The target is a serine aminopeptidase S33 domain-containing protein from Actinomycetota.

Target sequence: MVQLAGAEPFAADGGPIGVVLSHGFTGTPASMLPWAEHLAAAGYTVRLPLLPGHGTRWQDTNRSRWTDWYRAIEDAFDEVAARCDTVFACGLSMGGTLVTRLAEQQGDRLAGLVLVNPSYATERFDAKFARYIGWAVRSSPGIGSDIKKPDVVEPALDRTPVRAFASLQKLWRITLADLPRVTAPILLFRSREDHVVEPLSARLLLAGATASTVREIVLDDSYHVATLDNDARRIFEGSVEFIRSLTAMSAPDGDTAGSATT

Starting binder: MSLKNMTKEQVIELAVMLLILMIAEDYDIDDLSDEEVEKIRELFIKYSGGKTKYDTLGELEAAVKNLLPSIVREIRK

Structure prediction before any mutation:
């Protein structure tokens, strides 16, 4: 069995603030690793699992279902929650969908979400859907990663795992139906030019979630896989700022008295 | 979307992909095995009478939709 490059999970033990990260459909932890490392360097406990059926061949992906993927995220959450006082979740694309589902199921046990180009729907059987089935209509080179930054390559599967995509659509329907259960604060990064996820997904999220706050940051210099793109640092630094603002990031008065800085 | 330049094999694979998606959506069947996918391919070829010439995706979708109940009946009888 051939492993794709970067198909290893990542874990780091840190302080009492934990972060669960999820990569997207047909991806691997590689798309999330720079973000996970940034969060670990900030002192957070970090878990970035490899989703079942991912990181090998499209046939293995086709034998997996959304419930397998969600269980991996839920298991990572349980591990982090057992050792951390406060837990955040971060996701790219389908990883955004999965951590949204986590928020729907875990309620106030999840302190916040950071979402990058999350997916919740697609326009079925139209020109944009044809991209997911393009291998059947072409013999040209495979569809590459949707990354604006030059010389960044993400491995692509030989063929679209259509059975897995059908399972993803089921995850979308369930997640959309339960969006009102998302009460955790949301930091949403959305690429202005995303050739994979339509603006529809962000609209559905913003209309359906009852989060106490939703902050949207539009990325002007990145495509779909923004975590590996030109705006990646903005995502990483913005996520740390978001976490700090929600964990009483005001300087601890008693612990820092007499050493004030600007 | 035009399908005029597709090979017979490409049309069959696209039809199978559409069937998989429609089976999941319309029948809530998301556990098709490799063997069931092969049977779906065989049934499409059989029930379409070997037709693989379609001008647009919409035409293929309509043909697949017409065959969908018969195919589901055979794979889950």
């Amino acid at each position: 069995m051939v492993q794709l490059a970067g198909a290893e999970p990542f874990a780091a033990d840190g302080g009492p603030i934990g972060v669960v990260l999820s990569h997207g459909f047909t991806g691997t932890p590689a798309s999330m690793l720079p973000w996970a490392e940034h969060l670990a360097a900030a002192g957070y406990t970090v878990r970035l699992p490899l989703l079942p059926g991912h990181g090998t061949r499209w046939q293995d992906t086709n034998r997996s279902r959304w419930t397998d993927w969600y269980r991996a995220i839920e298991d990572a959450f349980d591990e982090v929650a057992a050792r951390c006082d406060t837990v955040f979740a971060c996701g790219l694309s389908m990883g955004g969908t999965l951590v949204t589902r986590l928020a729907e199921q875990q309620g106030d046990r999840l302190a916040g979400l950071v979402l990058v180009n999350p997916s919740y729907a697609t326009e079925r059987f139209d020109a944009k859907f044809a991209r997911y089935i393009g291998w059947a209509v072409r013999s040209s080179p495979g569809i590459g990663s949707d990354i604006k930054k030059p010389d960044v390559v993400e491995p692509a599967l030989d063929r679209t795992p259509v059975r897995a995509f059908a399972s993803l659509q089921k995850l979308w329907r369930i997640t959309l139906a339960d969006l009102p259960r998302v009460t955790a604060p949301i930091l949403l990064f959305r690429s202005r030019e995303d050739h994979v996820v339509e603006p529809l997904s962000a609209r559905l999220l913003l209309a359906g979630a009852t989060a106490s706050t939703v902050r949207e940051i539009v990325l002007d210099d990145s495509y779909h896989v923004a975590t590996l793109d030109n705006d990646a640092r903005r995502i990483f630094e913005g996520s740390v700022e978001f976490i700090r603002s929600l964990t009483a990031m005001s300087a601890p008065d008693g612990d820092t008295a007499g050493s004030a800085t600007t | 979307m035009s399908l005029k330049n597709m090979t017979k094999e490409q049309v069959i694979e696209l039809a199978v992909m559409l069937l998989i998606l429609m089976i999941a959506e319309d029948y809530d069947i998301d556990d098709l095995s490799d063997e069931e996918v092969e049977k779906i391919r065989e049934l499409f070829i059989k029930y379409s009478g070997g037709k693989t010439k379609y001008d647009t995706l919409g035409e293929l979708e309509a043909a697949v939709k017409n065959l969908l109940p018969s195919i589901v009946r055979e794979i889950r009888k």

Every structure and change in binding described here is a computer prediction, with nothing measured at the bench.

Round 1 mutates the binder with E13V, L18K and D28E, and predicted affinity drops sharply. In the starting design, Glu13 on the first helix forms a salt bridge with target Arg159, loop residue Asp28 pairs with target Lys170, and Leu18 has no stable partner. Valine cannot keep the Arg159 bridge, a plausible cost, but the variant has no reliable placement on the target to confirm it.

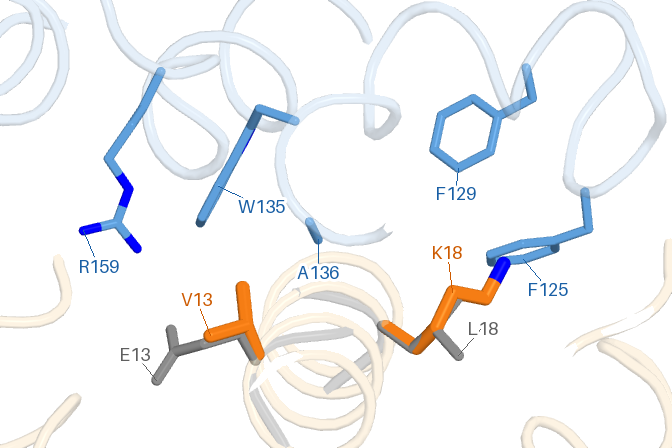
E13V and L18K overlaid on the earlier pose near target Phe129 and Arg159, with old side chains gray, new ones orange and target residues blue. Only one of the repeated predictions is pictured each time, with dashes for its possible hydrogen bonds; the discussion ignores those that don't recur across predictions.

Round 2 tries D30E, S33Y and L57A, which underperform badly in silico. The binder's Asp30 had bridged target Arg65 and Lys170, while Ser33 only grazed target Arg163 and Leu57, on the third helix, made no lasting contact. Glutamate keeps the charge but reaches farther, which may misalign the loop, though no dependable complex emerges.

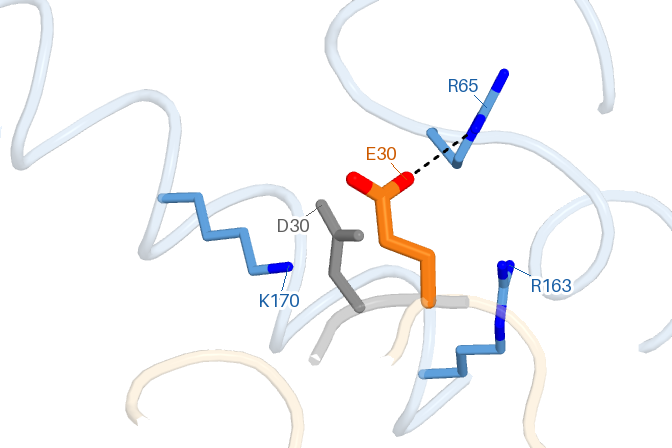
D30E beside target Arg65, Arg163 and Lys170.

In round 3, L14V, D28K and L32T are predicted to impair binding severely. Binder Leu14 had rested against target Ile133, and Leu32 made a backbone hydrogen bond to target Arg163. The new arrangement is uncertain, but the charge reversal at position 28 could turn attraction to target Lys170 into repulsion.

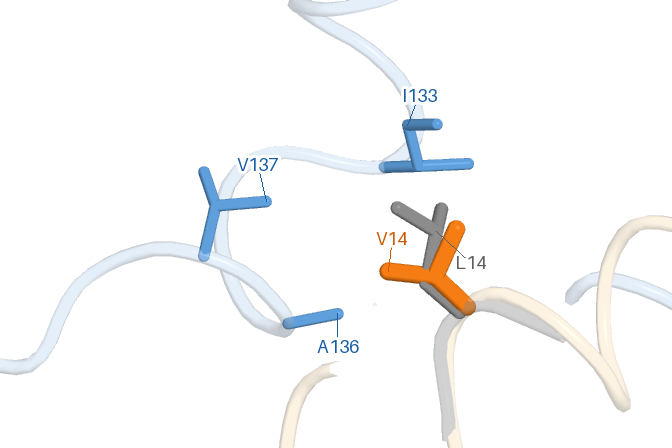
L14V on the earlier pose, with target Ile133, Ala136 and Val137.

Round 4 combines L14V with S33N and L57R, and predicted affinity decreases steeply. Valine shortens the side chain facing target Ile133, while the other positions had little or no hold on the target. The old contacts don't explain so large a loss, and the new ones cannot be trusted.

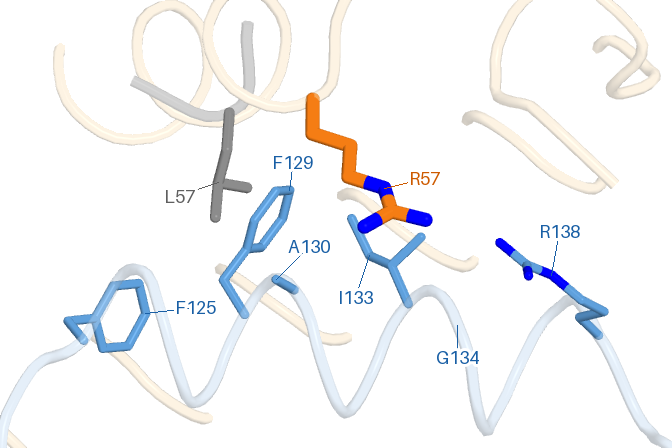
L57R near target Phe129, Ala130, Ile133 and Arg138.

L14G, L18E and D34T make up round 5, and the variant strongly underperforms in silico, without a clear docking position. Glycine removes the side chain that met target Ile133 and may loosen the first helix. On the second helix, threonine gives up the charge that paired Asp34 with target Arg63 and Arg163. Either could matter.

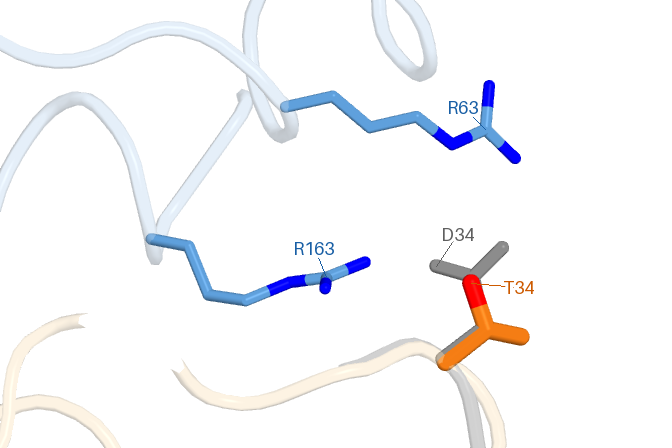
D34T on the earlier pose, beside target Arg63 and Arg163.

Round 6 brings E25R, D34E and E61R, with a large decrease in predicted affinity. Of the original residues, only Asp34 steadily engaged the target. No convincing complex forms, but replacing glutamates with arginines makes the binder more positive, which probably suits this arginine-rich site poorly.

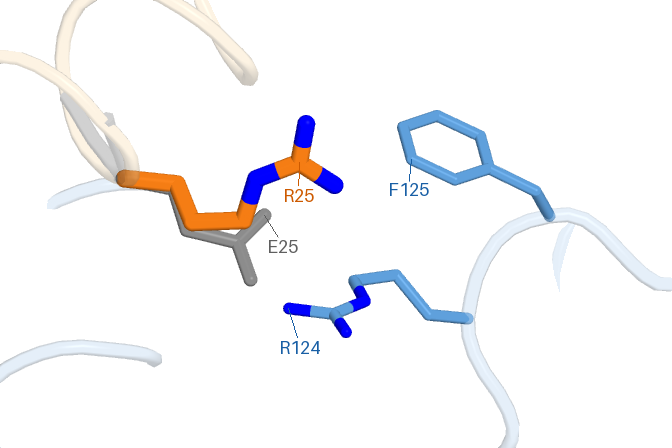
E25R on the earlier pose, near target Arg124 and Phe125.

For round 7, M17D, L21E and L32P are predicted to impair binding greatly, leaving the placement unresolved. Binder Met17 had nestled against target Ala136 and Val162, and Leu21 against target Phe129, Val162 and Ala166. Burying glutamate among those greasy residues is likely costly, and proline may disturb the loop's backbone bond to target Arg163.

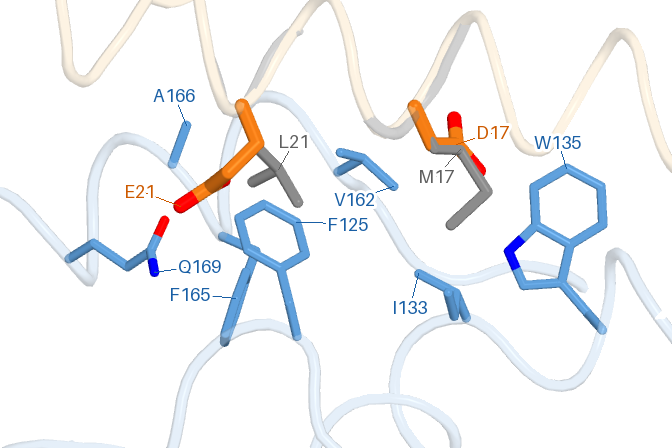
M17D and L21E on the earlier pose, among target Trp135, Val162, Phe165 and Ala166.

Round 8 tests E13Q, E25R and D28E, and predicted affinity falls far below that of the start. Glutamine neutralizes the partner of target Arg159, Arg25 adds positive charge, and Glu28 lengthens the partner of target Lys170. Poorer charge matching is a reasonable guess, with no reliable structure to check it against.

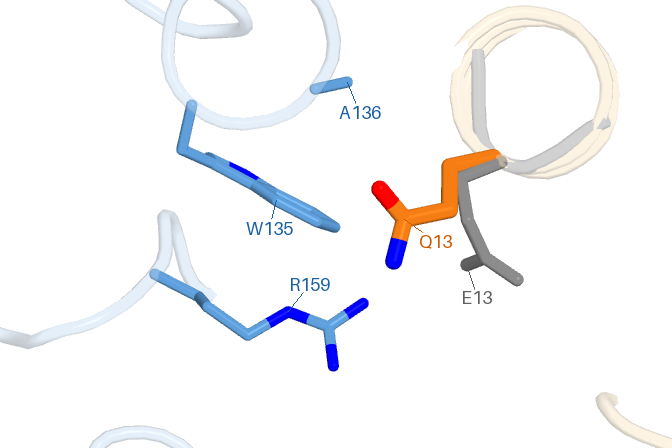
E13Q on the earlier pose, with target Trp135, Ala136 and Arg159.

With L14F, L18V and L32S, round 9 underperforms in silico by a wide margin. Phenylalanine may be too bulky where Leu14 met target Ile133, and serine strips hydrophobic bulk from the loop position bonded to target Arg163. The variant's own contacts remain unclear.

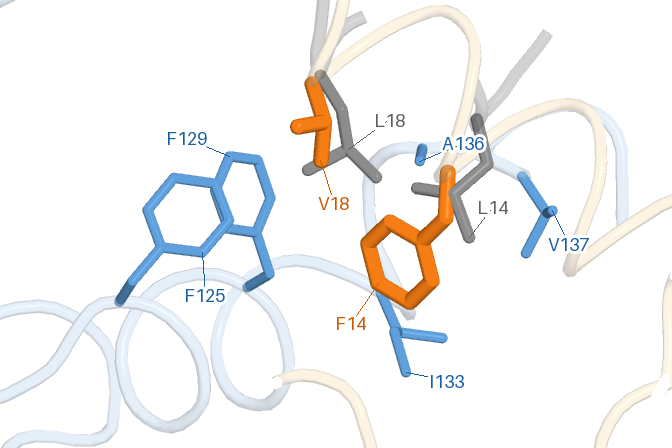
L14F and L18V near target Phe129, Ile133 and Val137.

Round 10 introduces L14Y, L32R and E61Y, which are predicted to impair binding heavily and yield no settled complex. Another large ring replaces the leucine beside target Ile133, and a positive charge arrives near target Arg163, so crowding or repulsion could be responsible. The starting design is still the current lead.

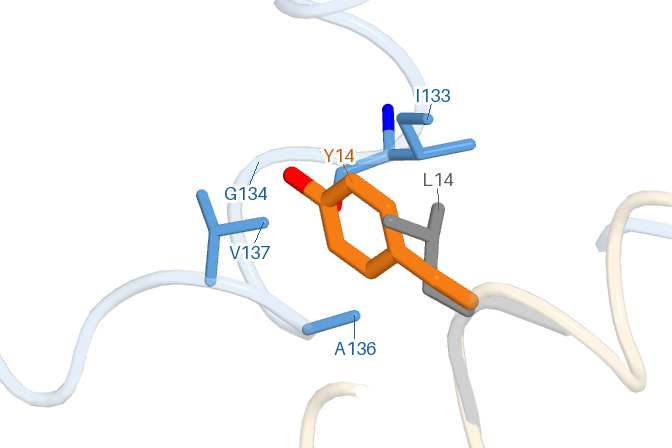
L14Y on the earlier pose, beside target Ile133, Ala136 and Val137.

Round 11 makes M17D, L18M and I23M, and predicted affinity increases. Asp17 keeps methionine's contact with target Val162 and trades the one with Ala136 for a salt bridge to Arg159. Flexible Met18 reaches target Phe129, which leucine did not steadily touch, while position 23 stays disengaged.

Elsewhere, binder Glu25 pairs with target Lys128, and Asp30 and Leu32 gain backbone hydrogen bonds to target Arg65. Asp30 loses its salt bridge to that arginine, and Gln10 leaves target Val137. M17D also appeared in round 7, suggesting that its companions were the trouble there. All three mutations carry forward as the current lead.

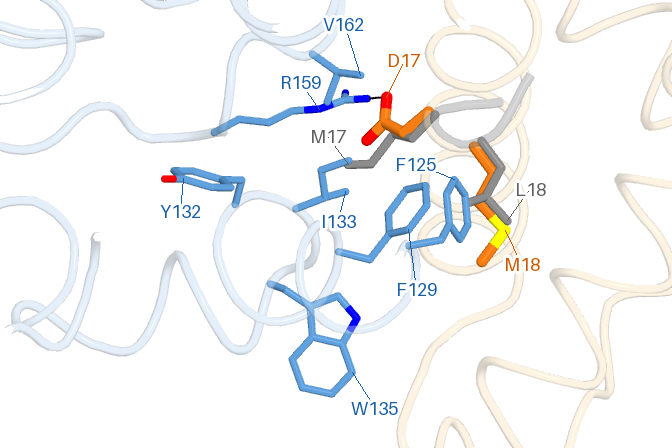
M17D and L18M with target Phe129, Trp135, Arg159 and Val162.

Round 12 adds M6F, E13H and D30E, and greatly underperforms the current lead in silico. Phe6 gains a contact with target Val137, but His13 replaces the salt bridge to target Arg159 with packing and a hydrogen bond. Glu30 pairs with target Lys170 and Arg173 while losing the backbone bond to Arg65. Nearby, binder Asp31 gains a bridge to Arg65 and Asp28 loses its bridge to Lys170. The new interactions apparently fail to repay those surrendered.

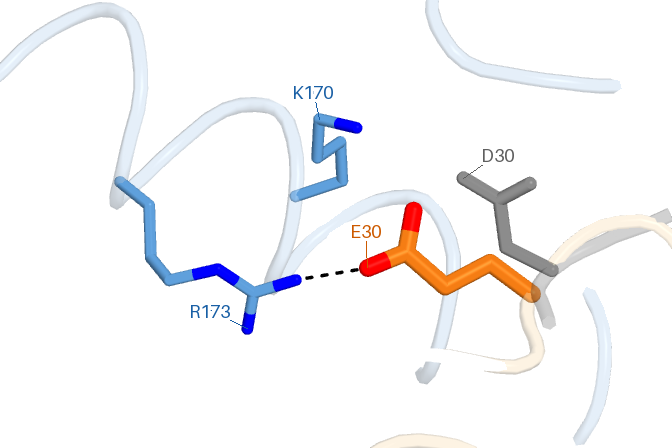
D30E beside target Lys170 and Arg173.

In round 13, N5D, Q10E and I20G send predicted affinity sharply down, and the binder cannot be placed with confidence. Asn5 and Gln10 had no consistent partners, whereas Ile20 lay against target Val162 and Arg163. Glycine is the likeliest culprit, since it erases that packing and tends to destabilize helices.

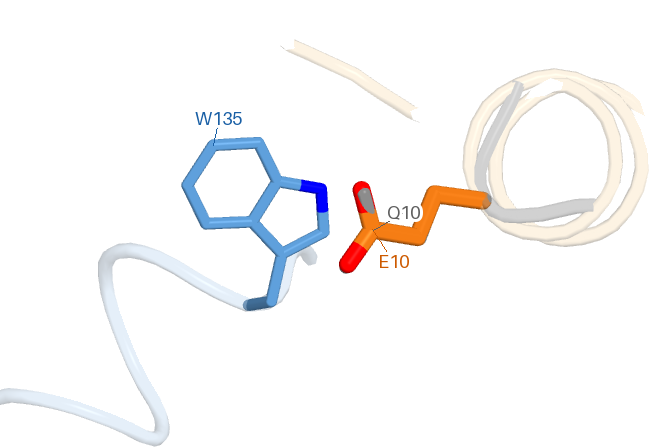
Q10E on the earlier pose, near target Trp135.

Q10K, L14V and L32F come in round 14 and are predicted to improve binding. Lys10 lies against target Trp135 and Ala136, where glutamine had no steady hold. Compact Val14 meets target Ile133 and Trp135, whereas the lead's leucine only brushed Ile133. Phe32 retains the backbone bonds to target Arg65 and Arg163 and adds packing against Ala166.

The first helix gains further contacts: Asp17 hydrogen-bonds to target Trp135, Met22 reaches target Phe129, and Leu21 exchanges target Ala166 for Tyr132. In the loop, Asp28 loses its bridge to target Lys170, and Asp30 its backbone bond to target Arg65. A closer fit against the aromatic residues may outweigh these losses. L14V also featured in rounds 3 and 4, so context matters and no single mutation earns the credit. This variant becomes the current lead.

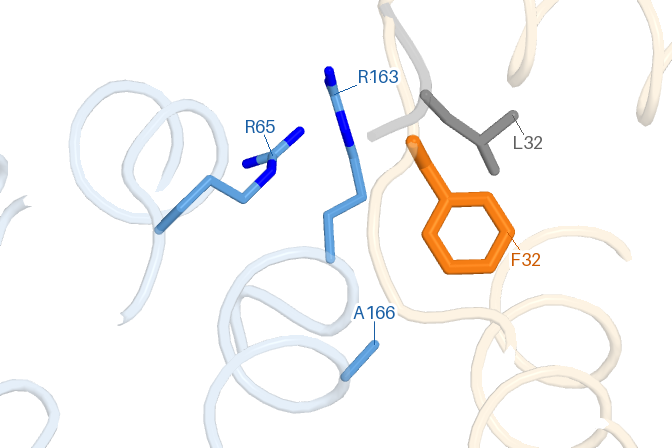
L32F with target Arg65, Arg163 and Ala166.

Round 15 applies D30P, F32L and L57M, and predicted affinity decreases. Pro30 touches target Ala166 in place of aspartate's contact with Lys170. Leu32 keeps the backbone bonds but loses the ring's contact with Ala166. Leu57 had come to rest on target Ala130 and Ile133, yet methionine merely skims Val137, and binder Met18 loses target Phe129. Thinner hydrophobic packing is a plausible explanation.

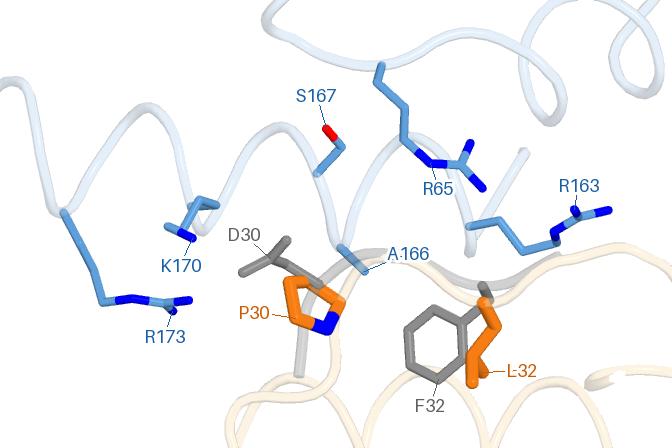
D30P and F32L near target Arg65, Arg163, Ala166 and Lys170.

Round 16 tries A24V, I29Q and F32D, which underperform dramatically in silico. Binder Ala24 and Phe32 both sat against target Ala166, with Ile29 just grazing it. Valine may crowd that spot, while glutamine and aspartate make its surroundings polar, though there is no trustworthy complex to inspect.

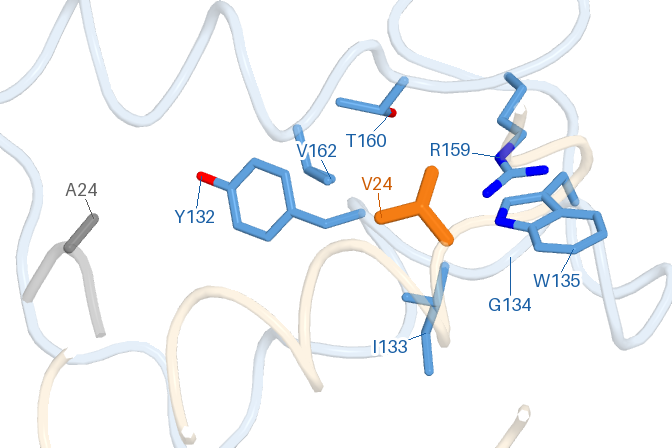
A24V on the earlier pose, with target Tyr132, Trp135, Arg159 and Val162.

The best design overall comes from round 14. It carries Q10K, L14V, M17D, L18M, I23M and L32F, and far outperforms the start in silico, with a confidently predicted interface.

Final binder: MSLKNMTKEKVIEVAVDMLILMMAEDYDIDDFSDEEVEKIRELFIKYSGGKTKYDTLGELEAAVKNLLPSIVREIRK

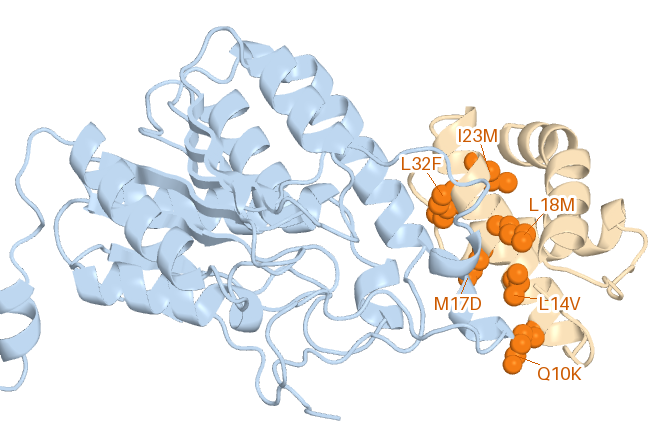
The final complex, with the target pale blue, the binder pale orange and side chains that differ from the start shown as orange spheres.

The predictions favor a first helix that covers the target's hydrophobic patch around Phe129, Tyr132, Ile133, Trp135 and Val162. Binder Ile20 and Leu21 supply aliphatic packing, Met18 and Met22 reach Phe129, and compact Val14 and long-chained Lys10 meet Trp135. Leu57 adds support from the third helix.

Around that patch, they favor acidic binder residues facing the target's arginines: Glu13 and Asp17 for Arg159, Asp28 for Arg173, Asp31 for Arg65, and Asp34 for Arg63 and Arg163. The binder's loop fares best with aspartate at 30 and phenylalanine at 32, where backbone hydrogen bonds combine with packing against target Ala166.

Because mutations always came in groups, the warnings are inferences. The predictions argue against giving up those acids, adding positive charge at binder positions 25, 28 or 32, placing large rings at 14, burying a charge at 21, or putting glycine in the first helix.